The target is a Roadblock/LAMTOR2 domain-containing protein from Methanomicrobiales, or possibly one domain of it: MTEKHPLREKIQGFIDEIMALEGVEACALVSRDGLVMGKCFEQHIPASTFAAMSATMLASSEASASIVHIKPPHVVLAEADNATILVMGAGSGALITSLLNVSADITSVKGQLTELARRIGEEV

The starting binder is a nanobody of 126 residues: QVQLQESGGGLVQAGGSLRLSCAASGNTFGVLWYGWYRQAPGKERELVASIFRSGKLDYADSVKGRFTISRDNAKNTVYLQMNSLKPEDTAVYYCAALVSSDDDDSDEPVGIYEYWGQGTQVTVSS

The site on the target combines a helix bearing Leu7, Arg8 and Ile11, a loop and strand running from Asp33 to Lys39, the start of a helix at Ala47 and Ser48, and the C-terminus at Val124. Both chains are numbered sequentially, without an antibody numbering scheme. All structures and binding outcomes here come from computation, and none has been measured. Each variant is compared with the parent sequence, the best design up to that point.

If the binder is given Leu98 to Arg and Asp104 to Leu, both in CDR3, it is predicted to bind the target less well. Arg98 gains a hydrogen bond to target His5 but gives up the packing on target Leu7. Asp104 hydrogen-bonds to the target's Ser48 and to the backbone of Ala47 and Ser48, as suits a carboxylate at the start of a helix, whereas leucine only rests against Ser48. The pose also shifts, and either mutation could be responsible.

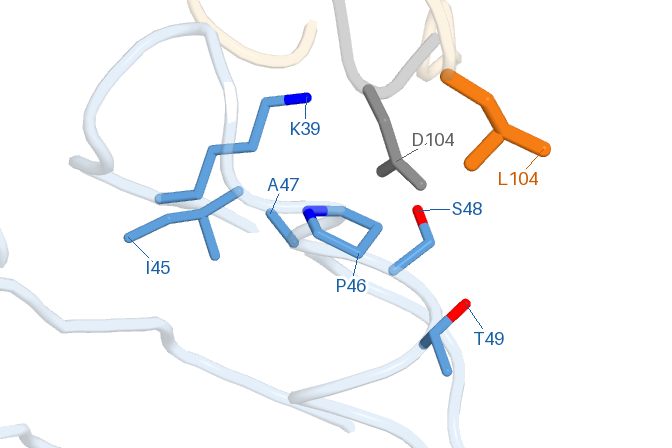
Asp104 to Leu near target Pro46, Ala47 and Ser48, with the old side chain gray, the new one orange and the target's residues blue. The close-ups each come from a single predicted structure, whose polar contacts are dashed; the text follows the consensus of the predictions, so the two can differ.

The binder with Asp104 to Gln and Ile112 to Asp is predicted to underperform the parent sequence. Gln104 finds no steady partner. Ile112, also in CDR3, lies against target Ile11 and Met37, and aspartate loses both, probably because a charge is poorly suited to that nonpolar surface.

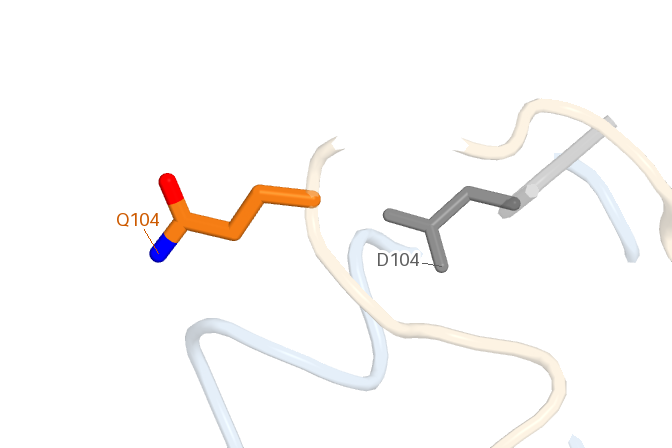
Asp104 to Gln, with the old binder laid onto the new pose and no target residue near enough to be drawn.

If Leu32 to Tyr in CDR1 and Phe52 to Met in CDR2 were made, binding would be expected to suffer. The larger Tyr32 reaches target Leu7 and Ile11 but leaves Met37, while Met52 keeps target Leu7 and Val124 and loses Glu123. Binder Leu98 also comes away from target Leu7, so the new contacts may merely displace existing ones.

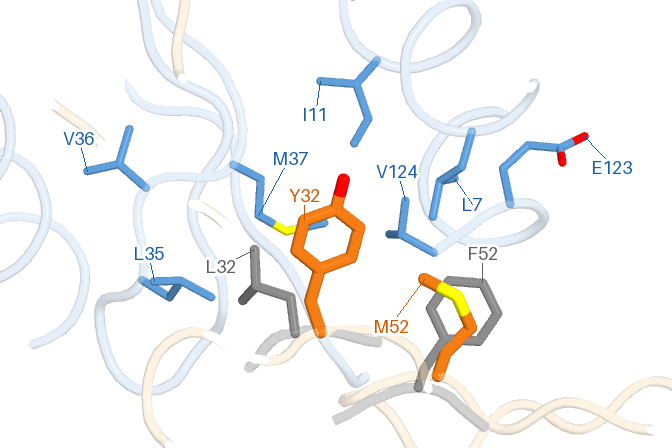
Leu32 to Tyr and Phe52 to Met among target Leu7, Ile11, Leu35, Met37, Glu123 and Val124.

The Gly30 to Ile variant shows far poorer predicted binding. This CDR1 glycine only grazes target Leu35, yet with isoleucine the binder cannot be placed reliably. Contacts do not explain the result, although the loop may need glycine's small size or backbone freedom.

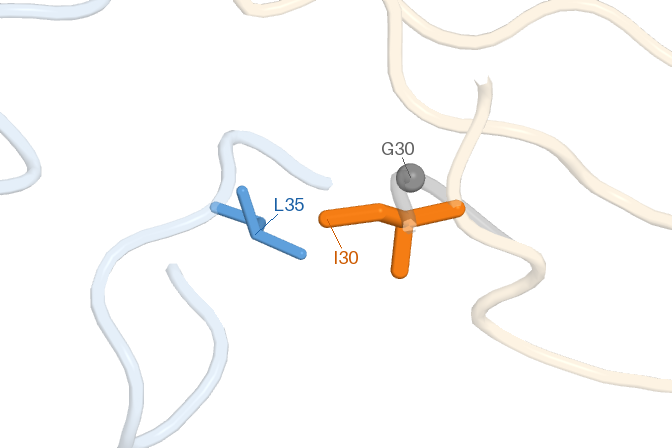
Gly30 to Ile beside target Leu35.

With Leu32 to Val, the resulting binder is expected to hold the target more loosely than the parent sequence. Leucine sits against target Leu35 and Met37, while valine, one carbon smaller, hardly reaches them. Nonpolar character alone appears insufficient here.

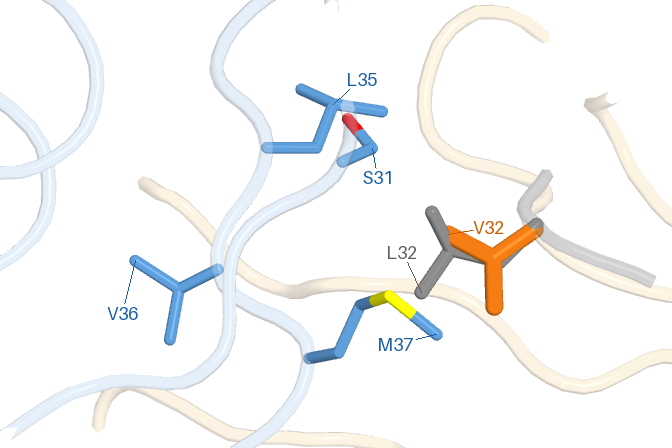
Leu32 to Val near target Leu35, Val36 and Met37.

Given Leu32 to Tyr and Asp104 to Phe, the binder is predicted to bind much more weakly. No reliable pose emerges, so the new contacts cannot be read. Bulky rings replace both a compact hydrophobic contact and a hydrogen-bonding carboxylate, and their effects cannot be separated.

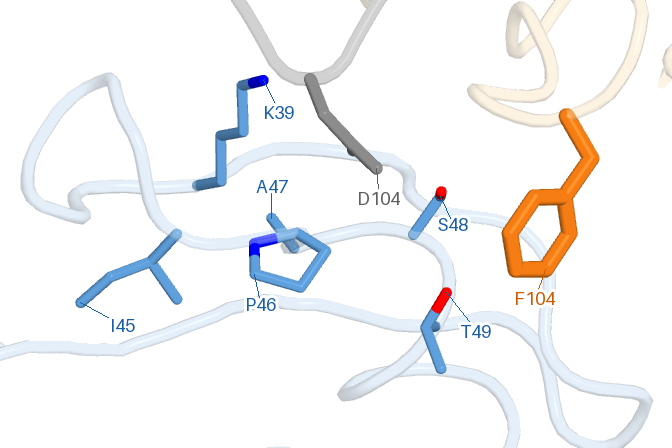
Asp104 to Phe near target Pro46, Ala47 and Ser48, with the variant laid onto the earlier design's pose.

The binder with Gly111 to Ser is predicted to outbind the parent sequence. This CDR3 position pairs backbone to backbone with target Met37. Serine keeps that hydrogen bond and adds packing against target Val36 and Met37, plausibly filling space that glycine leaves empty. Target Leu7 meanwhile exchanges binder Trp33 and Phe52 for Ile112. The mutation is carried forward.

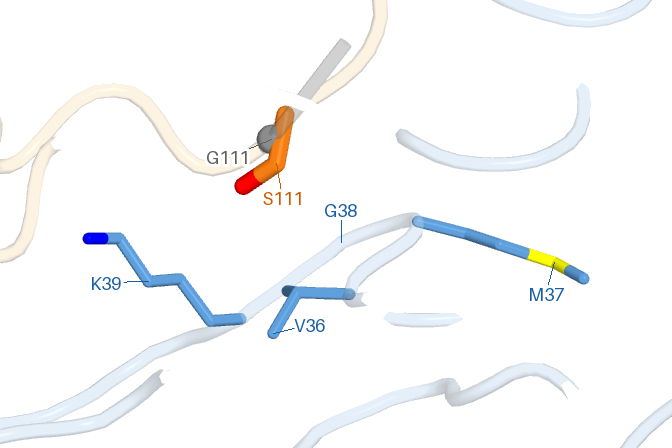
Gly111 to Ser alongside target Val36, Met37, Gly38 and Lys39.

If Phe29 to Asp and Leu32 to Ile were made in CDR1, binding would be expected to improve. Position 29 only brushes target Leu35 with either side chain, and Ile32 meets target Leu35 and Met37 as leucine does. Binder Phe52 regains target Leu7 but loses Glu123. These contacts offer no clear explanation and single out neither mutation. Both enter the parent sequence.

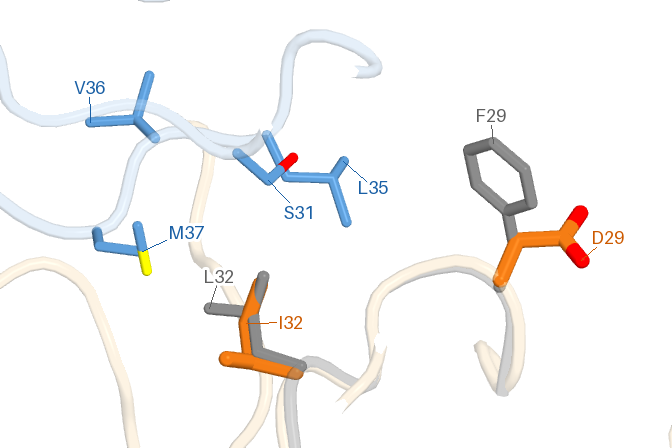
Leu32 to Ile and Phe29 to Asp, with target Ser31, Leu35, Val36 and Met37.

The variant with Glu108 to Asp and Ile112 to Leu, both in CDR3, shows essentially unchanged predicted binding. Asp108 forms a salt bridge with target Arg8, which glutamate lacks in the parent sequence. Leu112 keeps target Met37 and its backbone hydrogen bond to Arg8 but loses packing on Leu7, Arg8 and Ile11. Gain and loss may cancel, and the pair is not adopted.

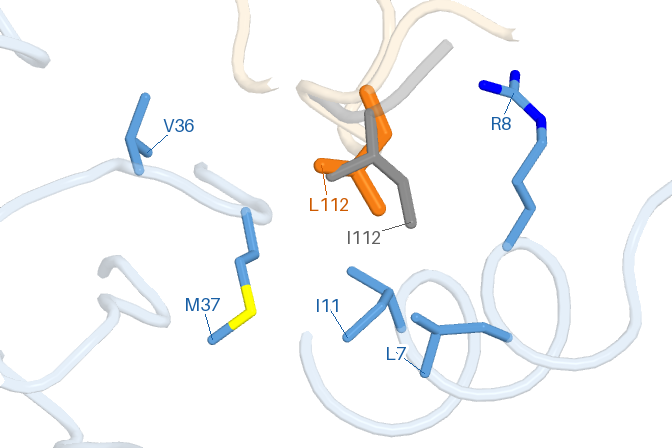
Ile112 to Leu near target Leu7, Arg8, Ile11 and Met37.

With Ser100 to Asp in CDR3, the binder is expected to be far looser than the parent sequence. Serine hydrogen-bonds to the backbone of target Val36. Aspartate still touches target Leu35 but loses that bond, and binder Ile32 slips off Leu35. A carboxylate cannot stand in for a hydroxyl as a donor, and partly burying its charge probably adds to the cost.

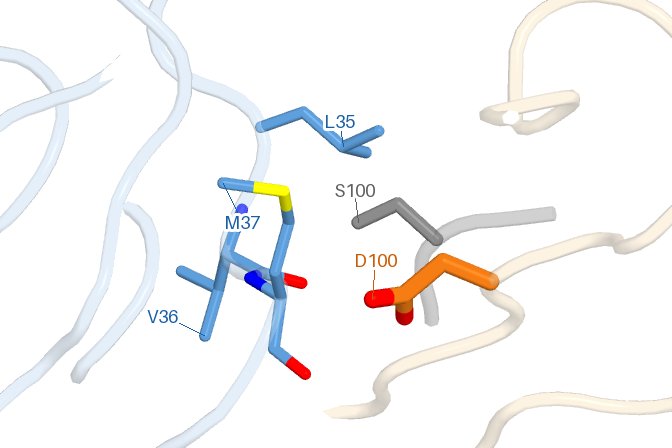
Ser100 to Asp beside target Leu35, Val36 and Met37.

If the binder is given Phe52 to Leu and Ile112 to Leu, it is predicted to bind the target better. Leu52 retains target Val124 and releases Leu7, while Leu112 holds target Leu7 and Met37 with fewer packing partners than isoleucine. The gains lie nearby: binder Trp33 returns to target Leu7, Leu98 reaches target Arg8, and Ser54 hydrogen-bonds to the backbone of target Val124. The smaller residue at 52 may let CDR2 settle closer, though neither mutation is tested alone. Both are kept.

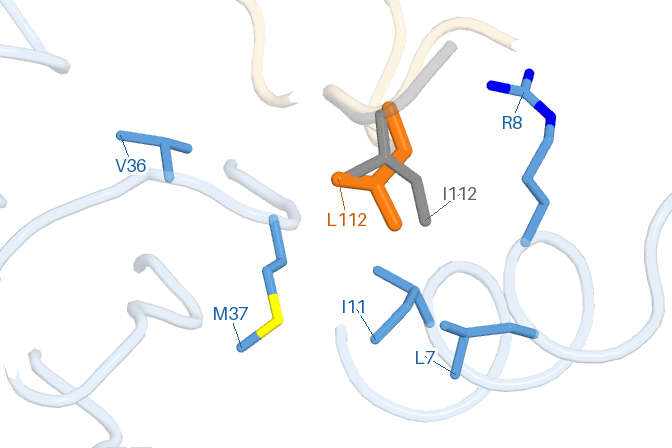
Ile112 to Leu with target Leu7, Arg8, Ile11 and Met37.

The binder with Ile32 to Leu and Ser54 to Gly is predicted to fall far short of the parent sequence. Leu32 still meets target Leu35 and Met37, but glycine in CDR2 loses the hydrogen bond to target Val124. Binder Ser111 also leaves target Val36, and Leu98 leaves target Arg8, suggesting that the disturbance spreads into CDR3.

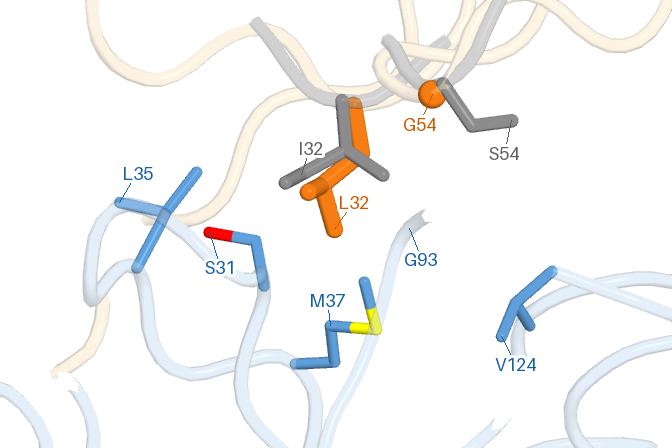
Ile32 to Leu and Ser54 to Gly, with target Leu35, Met37, Gly93 and Val124.

If Ser54 to Gly and Asp104 to Gln were made, binding would be expected to weaken. The bond to target Val124 again disappears, and Gln104 touches target Pro46 without any of aspartate's hydrogen bonds. The decline is milder than in the preceding variant, which also carries Gly54, hinting that isoleucine suits position 32 better than leucine.

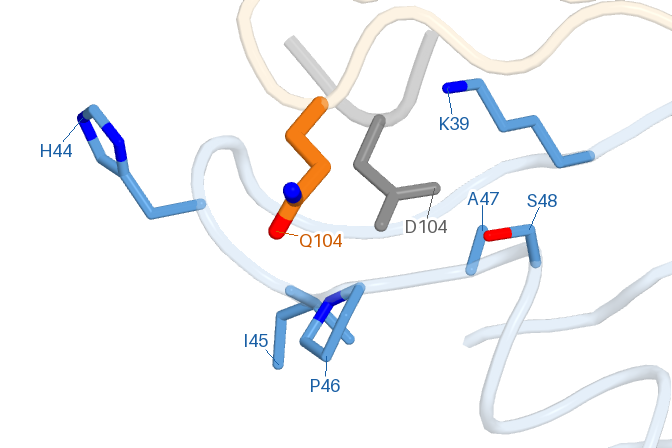
Asp104 to Gln near target Pro46, Ala47 and Ser48.

The Ser100 to Val variant shows poorer predicted binding. Valine packs against target Leu35 but has no hydroxyl for the backbone of target Val36, and binder Ile32 again loses Leu35. Both replacements of Ser100 thus forfeit the same bond, with the neutral one costing less than the charged one.

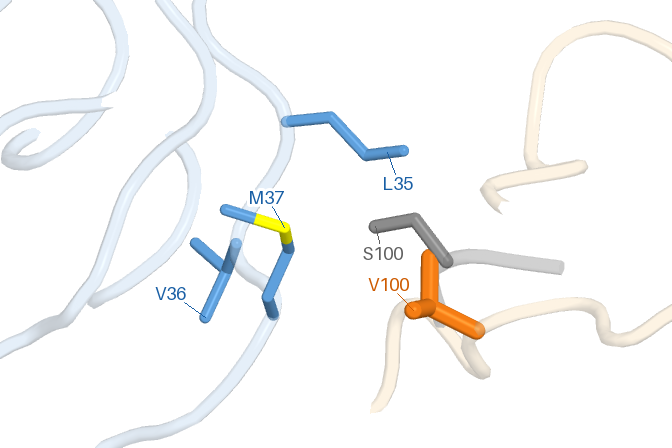
Ser100 to Val beside target Leu35, Val36 and Met37.

With Trp33 to Ser in CDR1 and Asp103 to Trp in CDR3, the binder is expected to be much looser than the parent sequence. The indole of Trp33 covers target His5 and Leu7, which serine scarcely reaches. Trp103 finds no lasting contact, and the backbone hydrogen bond from that position to target Lys39 is lost. Either loss could account for the decline.

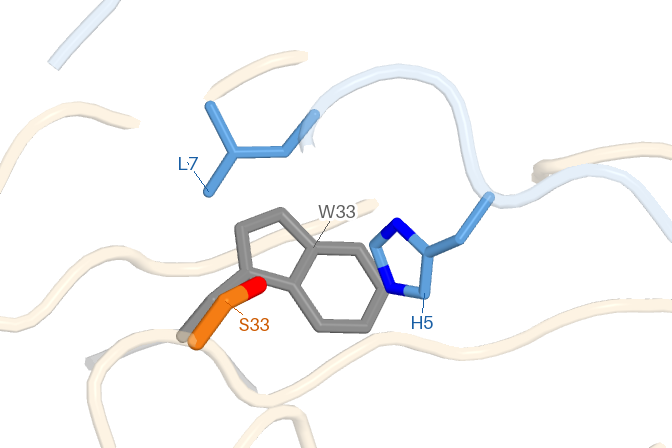
Trp33 to Ser near target His5 and Leu7.

Given Asp104 to Phe and Ser111 to Gln, the binder is predicted to bind less well. Phe104 leans on target Ser48 without hydrogen bonding. Gln111 loses both the packing and the backbone pairing with target Met37, perhaps because it is too long to fit beside the strand.

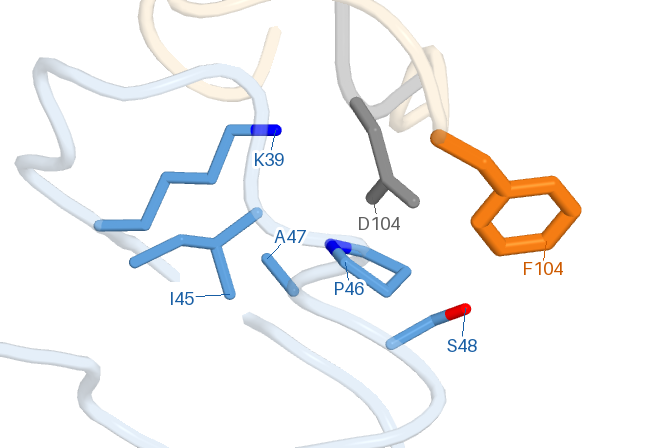
Asp104 to Phe near target Pro46, Ala47 and Ser48.

The binder with Asp107 to Tyr is predicted to roughly match the parent sequence. Aspartate at this CDR3 position only grazes target Gln43, and tyrosine skims target Phe41 to His44 without packing firmly. The position appears peripheral, and the mutation is not retained.

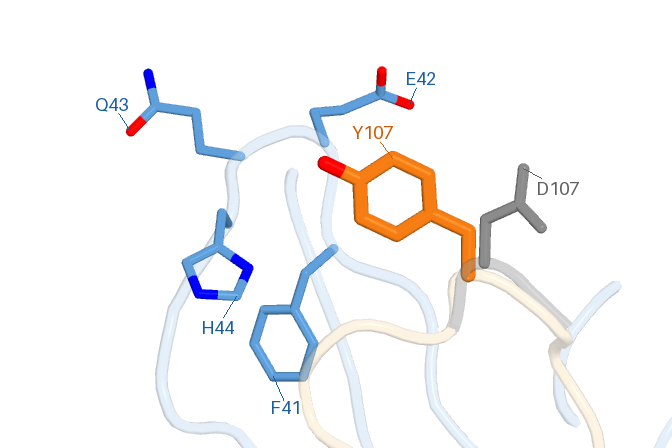
Asp107 to Tyr near target Phe41, Glu42, Gln43 and His44.

If Asp105 to Thr were made, binding would be expected to change little. This CDR3 residue hydrogen-bonds to target Gln43 through its own backbone, which threonine does equally, so the side chain seems to matter little. The parent sequence stands.

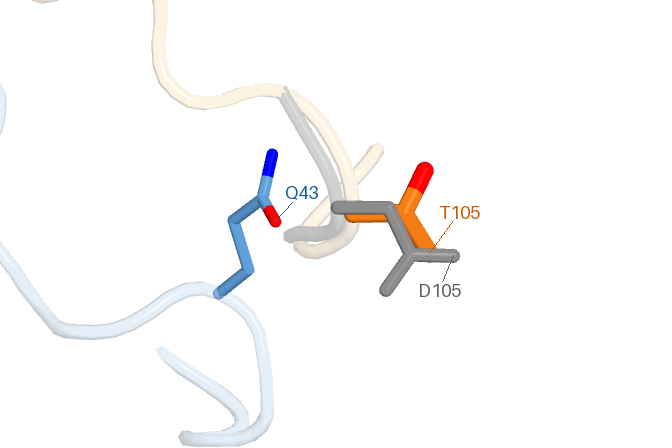
Asp105 to Thr beside target Gln43.

The best design overall carries Phe29 to Asp, Leu32 to Ile, Phe52 to Leu, Gly111 to Ser and Ile112 to Leu. Its interface is modelled with confidence, and it is predicted to bind far better than the starting nanobody.

Its sequence is: QVQLQESGGGLVQAGGSLRLSCAASGNTDGVIWYGWYRQAPGKERELVASILRSGKLDYADSVKGRFTISRDNAKNTVYLQMNSLKPEDTAVYYCAALVSSDDDDSDEPVSLYEYWGQGTQVTVSS

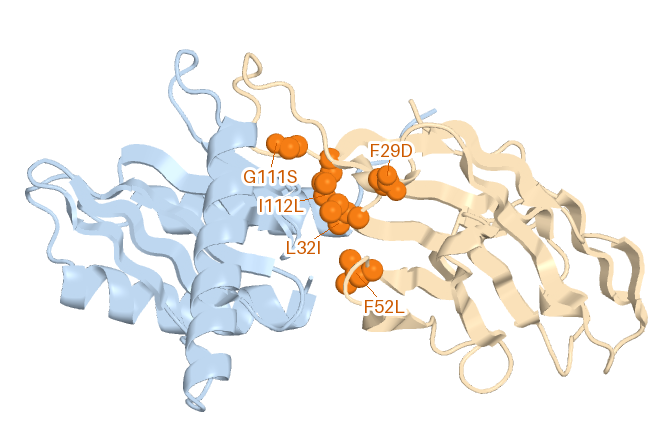
The whole final complex, with the target pale blue, the binder pale orange and the side chains that differ from the start shown as orange spheres.

The predictions favor a binder whose CDR3 pairs with the target strand at Met37 and Lys39, with a small serine at 111 and a hydroxyl at 100 for the backbone of target Val36. They favor nonpolar cover for target Leu7, Leu35 and Met37, supplied by isoleucine at 32, tryptophan at 33 and leucine at 98 and 112. Aspartate at 104 appears to anchor the helix at target Ala47 and Ser48, while leucine at 52 and serine at 54 engage target Val124, although these preferences rest on paired mutations. Positions 105 and 107 tolerate the changes tried. The predictions argue against bulk at Gly30, a shorter or aromatic residue at 32, a long one at 111, charge at 98, 100 or 112, and trading the hydrogen bonds at 100 or 104 for hydrophobic contact.